The starting design is a 94-residue minibinder, modelled against the helical face of a phage integrase SAM-like domain-containing protein from Parabacteroides.

Target (possibly one domain of the protein): MDEKDLVEGIREYISLLQKEGRYSSAKSYQDAMNSFIRYSGTDRIPYTYINKDTLRRYEAYLLEKGCMRNTVSTYIRRLRCIY

Starting binder: NTEDFVFDPDQERELLRRIRRAVENGNDVTITASEADLDQALVLVWAVGVFAQQAKRRAIATLIVDGASVTLTATEIINTDSFEIKERIRRAQQ

Backbone model:
């Protein structure tokens, strides 16, 4: 059995938020998840992939494609909450 | 069939309830919002995809912002993010 990865963790948390009726929060995590999957090119992402260097590179990617700074901060915070 | 909704930030919970019922009945959904309310309206767009998945229905959501529109299937909604939808709206406004 492969160890649980980041995407599986985020999907589980999204499900919990939906069950609690916290739809805006759940959507915020889904946005961050889908954006990071697009950046990474895969939906199988080990938790060990997340560190200061990868998040710094991801941040630069988001800014380069035109994301507003508030959006970038939100996406990074959502990933950090799962890690 | 398509049910039309106009986003109102004071009625978000009622709109979510009505949208759930529409999707469960097999209807497509159109949501009209101002640019100022776009971030909040995207929660309703996302909810169409979630409700369709839960009900095992195929649903289409159309988001109209100041006359520009984008149409998304439930599968697209589940696999996109707010930045990408906003880019599609921006392109449609040109």
């Amino acid at each position: 059995m492969d160890e649980k990865d980041l995407v599986e963790g985020i999907r589980e948390y999204i499900s919990l938020l939906q069950k609690e009726g916290r739809y805006s929060s759940a959507k915020s995590y889904q946005d961050a998840m889908n954006s990071f999957i697009r950046y990474s090119g895969t939906d199988r992402i080990p938790y060990t992939y997340i560190n200061k260097d990868t998040l710094r590179r991801y941040e630069a990617y988001l800014l380069e494609k035109g994301c507003m700074r508030n959006t970038v901060s939100t996406y990074i915070r959502r990933l950090r909450c799962i890690y | 069939n398509t049910e039309d909704f106009v986003f109102d930030p004071d009625q978000e919970r009622e709109l979510l309830r009505r949208i759930r019922r529409a999707v469960e009945n097999g209807n497509d959904v159109t949501i009209t919002a101002s640019e100022a309310d776009l971030d909040q309206a995207l929660v309703l767009v996302w909810a169409v995809g979630v409700f369709a998945q839960q009900a095992k229905r195929r649903a289409i959501a159309t988001l109209i912002v100041d006359g520009a529109s984008v149409t998304l299937t439930a599968t697209e909604i589940i696999n996109t993010d707010s930045f990408e939808i906003k880019e599609r709206i921006r392109r449609a406004q040109q």

On binder helix 2, Val43, Trp46 and Phe51 gather around target Tyr23, with Trp46 extending to target Gln30. Binder residues 78 to 84, running from helix 3 through a loop into helix 4, meet target Gln30, Asp31, Asn34, Arg38, Tyr75 and the stretch from Lys65 to Cys67.

Structures and outcomes alike are computed, not measured, with each effect coming from a comparison of predicted interfaces. Every variant is built on, and compared with, the best design so far, called the incumbent.

## p.Ser82Lys

When p.Ser82Lys is introduced, the predicted complex is tighter. In helix 4, serine hydrogen-bonds to target Lys27 and Asp31. Lysine gives up those side-chain bonds, keeps a backbone bond to Asp31 and adds one to target Tyr75. Elsewhere, binder Leu16 gains contact with target Tyr23, while binder Arg20 loses its bond to it and Glu84 loses its salt bridge to target Lys65. No lysine salt bridge appears, so better backbone placement may explain the gain. Lys82 is carried forward.

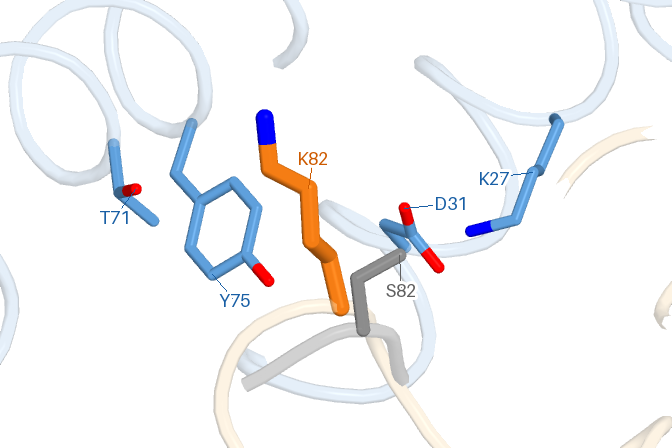
Close-up of p.Ser82Lys, old side chain gray and new orange, with target Lys27, Asp31, Thr71 and Tyr75 in blue. Only one of the repeated predictions is pictured each time, with dashes for its possible hydrogen bonds; the description keeps to bonds found in a majority of the models.

## p.Val43Arg

The p.Val43Arg variant is predicted to be strongly affinity-reducing. Valine in helix 2 rests against target Tyr23 and Ser24, whereas arginine yields no reliable docking arrangement. A long, charged side chain probably fits this close-packed spot poorly. Val43 stays.

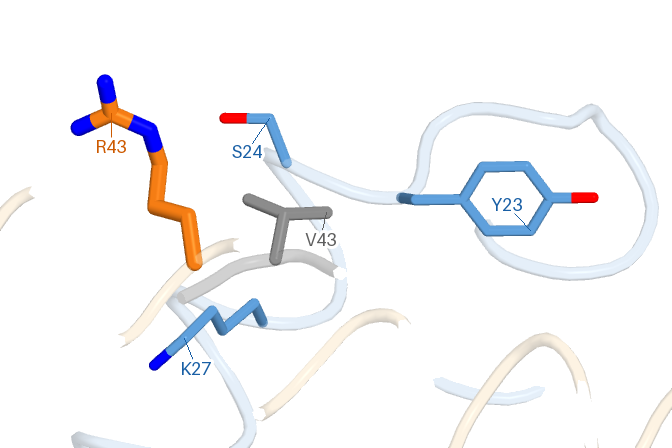
p.Val43Arg with target Tyr23, Ser24 and Lys27.

## p.Trp46Leu

All told, p.Trp46Leu is expected to bind much more weakly. The helix 2 tryptophan covers target Gln18, Tyr23, Ala26, Lys27 and Gln30, and hydrogen-bonds to Gln30. With leucine, the binder cannot be placed confidently, plausibly for want of a broad ring and a polar group. The incumbent stands.

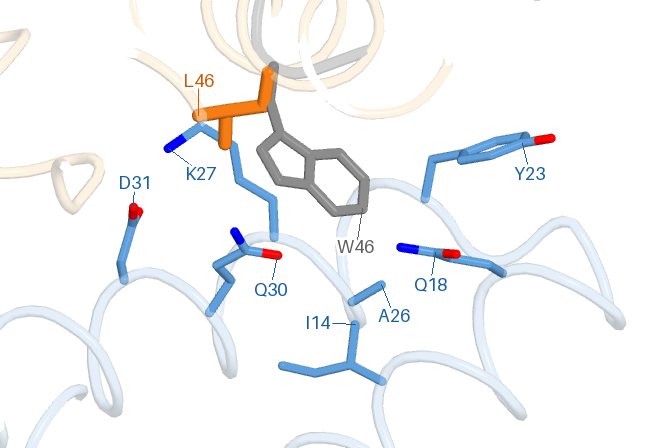
p.Trp46Leu laid onto the earlier pose, with target Gln18, Tyr23, Ala26, Lys27 and Gln30.

## p.Asp81Arg

With p.Asp81Arg, the modelled complex is far weaker. The loop aspartate sits against target Asp31 and Tyr75 and forms a salt bridge with target Arg38. Arginine leaves the docking uncertain, and its bulk and reversed charge could both contribute. Asp81 is kept.

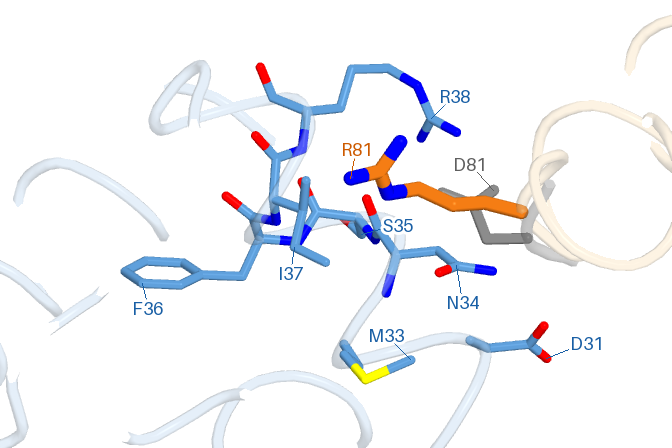
p.Asp81Arg laid onto the earlier pose, with target Asp31, Asn34, Ser35 and Arg38.

## p.Ile78Met

The prediction classes p.Ile78Met as affinity-enhancing. Both residues hydrogen-bond from the helix 3 backbone to target Gln30 and Asn34, so the contacts do not explain the gain. Unbranched methionine may simply sit more comfortably in the helix. Met78 joins Lys82 in the incumbent.

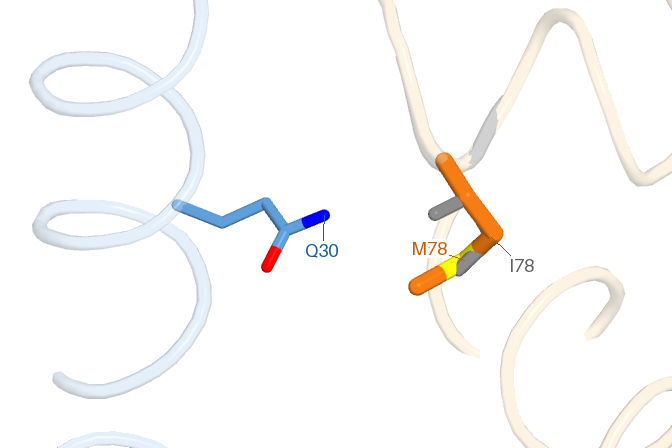
p.Ile78Met with target Gln30.

## p.Lys82Ser

Overall, p.Lys82Ser is predicted to bind far more weakly. Lysine's backbone bonds to target Asp31 and Tyr75 give way to an unresolved binding mode. Serine supports a docked complex in the starting design, so its effect seems to depend on the background, which now includes Met78. Lys82 remains.

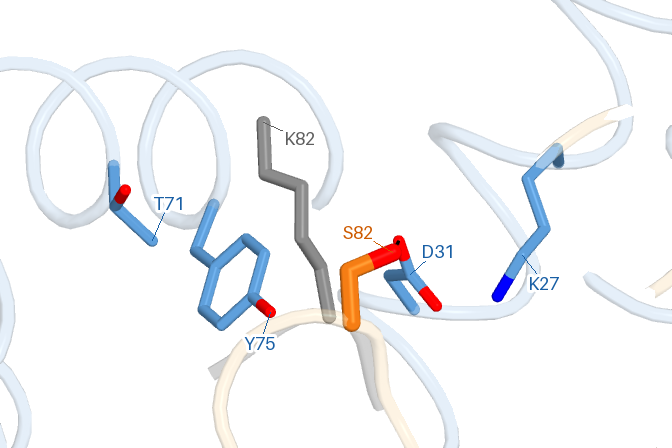
p.Lys82Ser with target Lys27, Asp31, Thr71 and Tyr75.

## p.Asp81Asn

Introducing p.Asp81Asn makes the computed complex much weaker. In this incumbent, aspartate touches target Asp31 and Tyr75 and hydrogen-bonds to Tyr75. Asparagine has nearly the same shape, yet gives no dependable pose. That suggests the carboxylate itself matters, even though the salt bridge to target Arg38 is no longer seen. Asp81 stays.

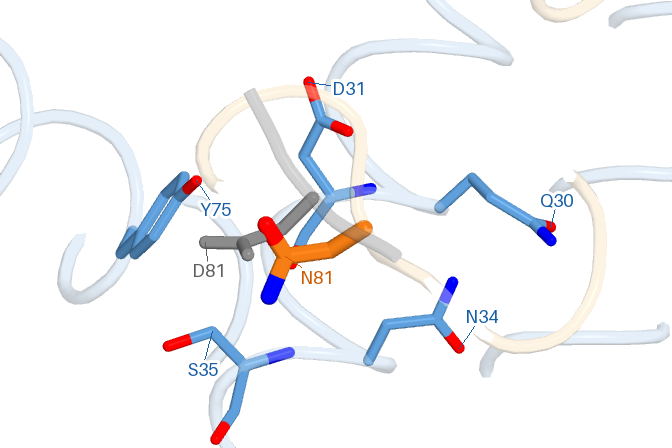
p.Asp81Asn laid onto the earlier pose, with target Asp31, Asn34, Ser35 and Tyr75.

## p.Asp81Val

For p.Asp81Val, the predicted effect is sharply affinity-reducing. Valine cannot reproduce aspartate's side-chain hydrogen bond to target Tyr75, and the binder finds no convincing position. Compact size alone appears insufficient, and the incumbent is unchanged.

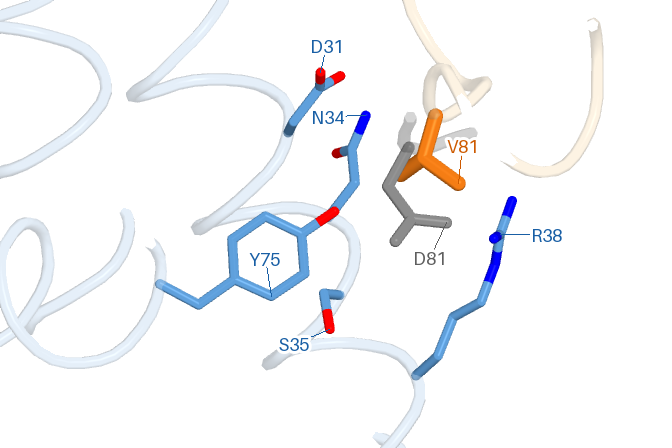
p.Asp81Val with target Asp31, Ser35, Arg38 and Tyr75.

## p.Trp46Tyr

On balance, p.Trp46Tyr is predicted to bind much more strongly. Tryptophan here packs across the target patch but no longer hydrogen-bonds to it. Tyrosine gives up contact with target Tyr23, still lies against Ala26, Lys27 and Gln30, and hydrogen-bonds to both Gln18 and Gln30. The likely advantage is a ring that preserves packing while its hydroxyl suits the target's glutamines. Tyr46 is carried forward with Met78 and Lys82.

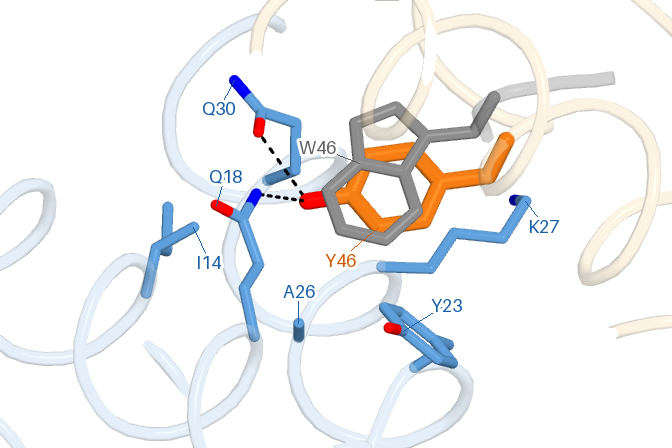
p.Trp46Tyr with target Gln18, Tyr23, Ala26, Lys27 and Gln30.

## p.Leu42Arg

Once p.Leu42Arg is made, the predicted complex is far weaker. Leucine in helix 2 only grazes target Lys27. Arginine gains a salt bridge to target Asp31 but brings positive charge close to Lys27. Binder Asp81 also loses contact with target Ser35, and Phe83 loses its backbone bond to target Tyr75. Repulsion and these disturbances seem to outweigh the new ion pair. Leu42 stays.

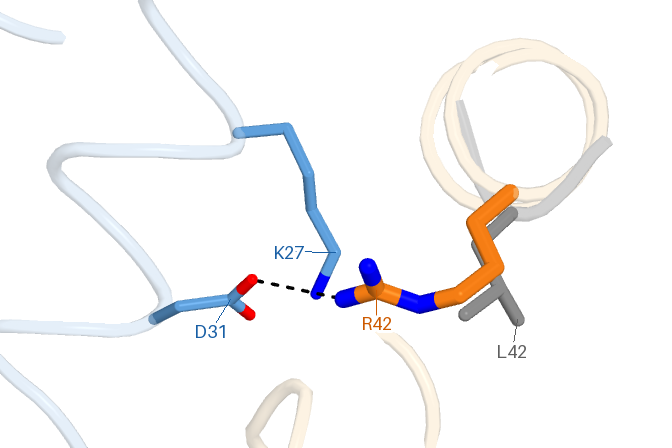
p.Leu42Arg with target Lys27 and Asp31.

## p.Asp81Gln

The p.Asp81Gln variant comes out as strongly affinity-reducing in the prediction. Aspartate now nestles among target Asp31, Ser35 and Tyr75, still bonded to Tyr75. The longer, neutral glutamine produces no trustworthy pose, again suggesting that polarity cannot replace a short carboxylate. Asp81 is retained.

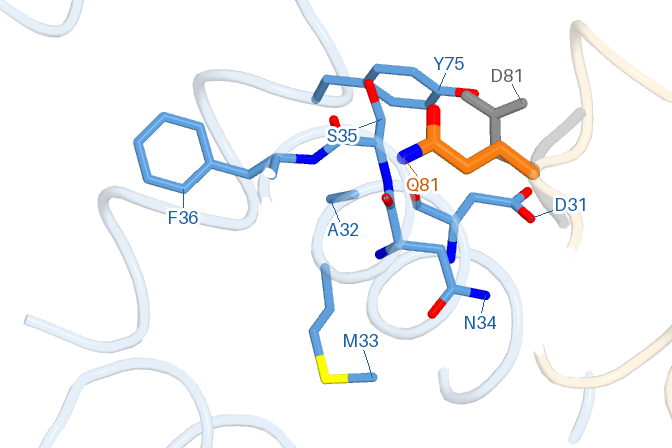
p.Asp81Gln laid onto the earlier pose, with target Asp31, Asn34, Ser35 and Tyr75.

## p.Tyr46Ala

All told, p.Tyr46Ala is expected to bind far more weakly. Alanine loses the hydrogen bonds to both target glutamines and touches only target Lys27. The binder shifts: its Ala47 and Val50 meet target Tyr23 while its Arg20 and Val43 let go, and its Ile77 backbone bonds to Lys27. These replacements apparently cannot make up for the ring. Tyr46 remains.

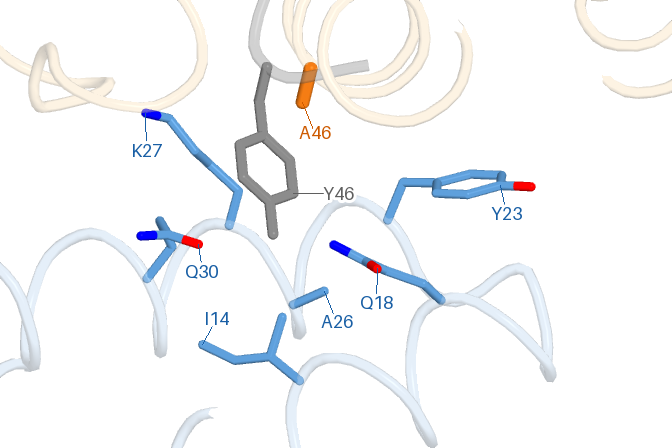
p.Tyr46Ala with target Gln18, Tyr23, Ala26, Lys27 and Gln30.

## p.Phe83Met

With p.Phe83Met in place, the modelled complex is much weaker. The helix 4 phenylalanine lies against target Lys65, Gly66 and Cys67, with a backbone bond to target Tyr75. Methionine holds no consistent contact. The binder moves, losing backbone bonds from Met78 to target Gln30 and from Thr80 to target Asn34. A rigid, flat ring probably anchors this end better than a flexible chain. Phe83 stays.

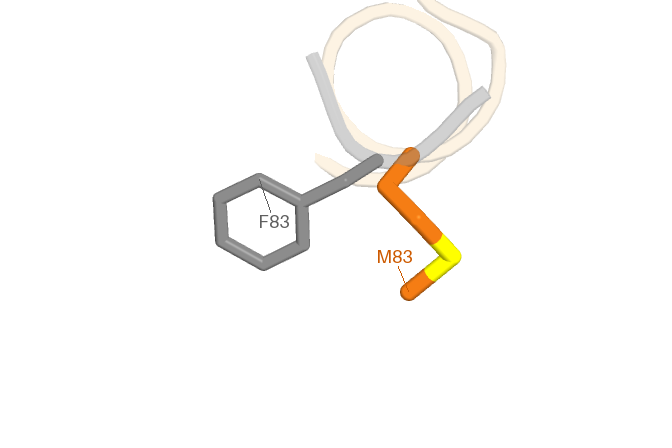
p.Phe83Met with the old binder laid onto the new pose, and no target residue near enough to draw.

## p.Leu42Ile

The computed effect of p.Leu42Ile is affinity-reducing. Both isomers merely brush target Lys27, so the cost seems indirect, perhaps from branching next to the helix backbone. Binder Tyr46 gains contact with target Tyr23, but the Thr80 backbone switches from target Asn34 to Lys27. Binder Met78 loses its bond to target Gln30, and Asp81 leaves target Ser35. Leu42 is kept.

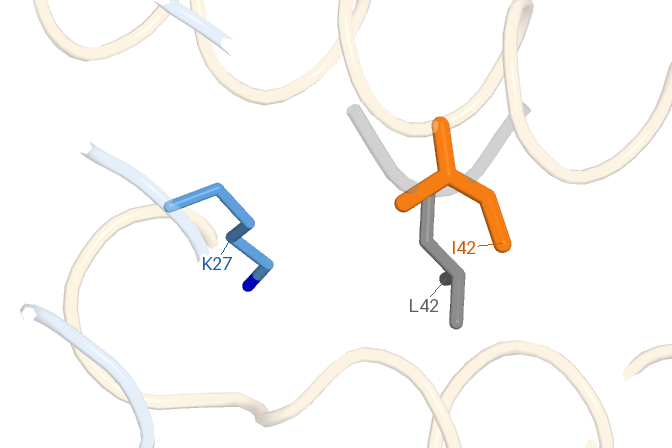
p.Leu42Ile with target Lys27.

## p.Met78Val

Overall, p.Met78Val is predicted to bind much more weakly. Valine keeps the backbone bonds to target Gln30 and Asn34, but binder Thr80 loses its bond to Asn34 and Lys82 loses its bond to target Tyr75. Valine, like isoleucine, branches near the backbone, which may set up the following loop less well. Met78 stays.

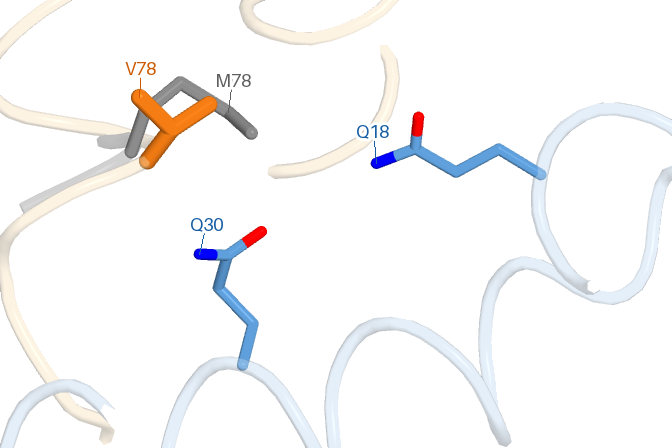
p.Met78Val with target Gln18 and Gln30.

## p.Asp81Met

When p.Asp81Met is introduced, the predicted complex is far weaker. Methionine still touches target Asp31 and Ser35 but loses target Tyr75 entirely. Binder Thr80 and Lys82 lose their backbone bonds to target Asn34 and Tyr75 respectively, and Tyr46 comes off target Gln30. New backbone bonds from binder Ile77 and Thr80 to target Lys27 do not compensate, suggesting that aspartate helps align the whole segment. The incumbent stands.

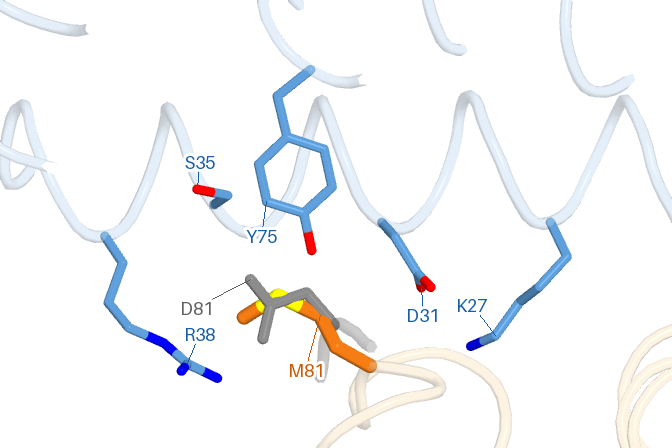
p.Asp81Met with target Lys27, Asp31, Ser35, Arg38 and Tyr75.

## What this target wants

The best design overall is p.Trp46Tyr + p.Ile78Met + p.Ser82Lys. It has a confidently modelled interface and is predicted to bind much more strongly than the start.

Final binder: NTEDFVFDPDQERELLRRIRRAVENGNDVTITASEADLDQALVLVYAVGVFAQQAKRRAIATLIVDGASVTLTATEIMNTDKFEIKERIRRAQQ

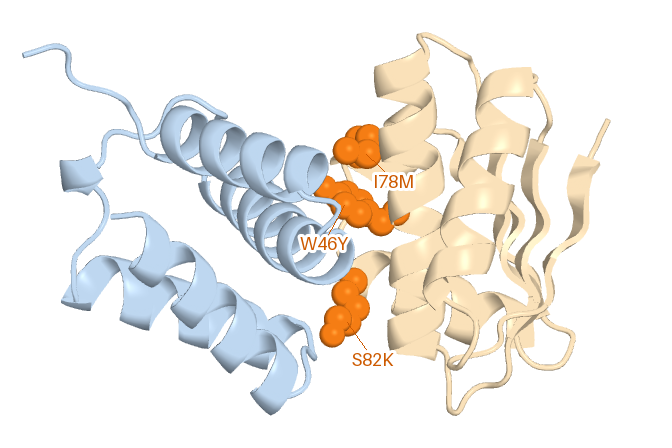
The final complex, target pale blue and binder pale orange, with side chains that differ from the start as orange spheres.

On binder helix 2, the predictions favor an aromatic residue at 46, best as tyrosine linking target Gln18 and Gln30. They also favor compact, nonpolar Val43 against target Tyr23 and Ser24, and leucine at 42. Binder Leu16, Arg20 and Phe51 complete the surroundings of Tyr23, though none is varied here.

Further along the binder, they favor unbranched Met78, the short carboxylate of Asp81 at target Tyr75, lysine over serine at 82, and the Phe83 ring against target Lys65 to Cys67. This segment makes backbone bonds to target Gln30, Asp31, Asn34 and Tyr75, while the untested binder Glu84 pairs with target Arg38.

The predictions disfavor arginine at 42 or 43, isoleucine at 42, branched residues at 78, loss of the ring at 46 or 83, and every replacement tried for Asp81. A new contact appears to be worth little if it unsettles the loop's existing hydrogen bonds.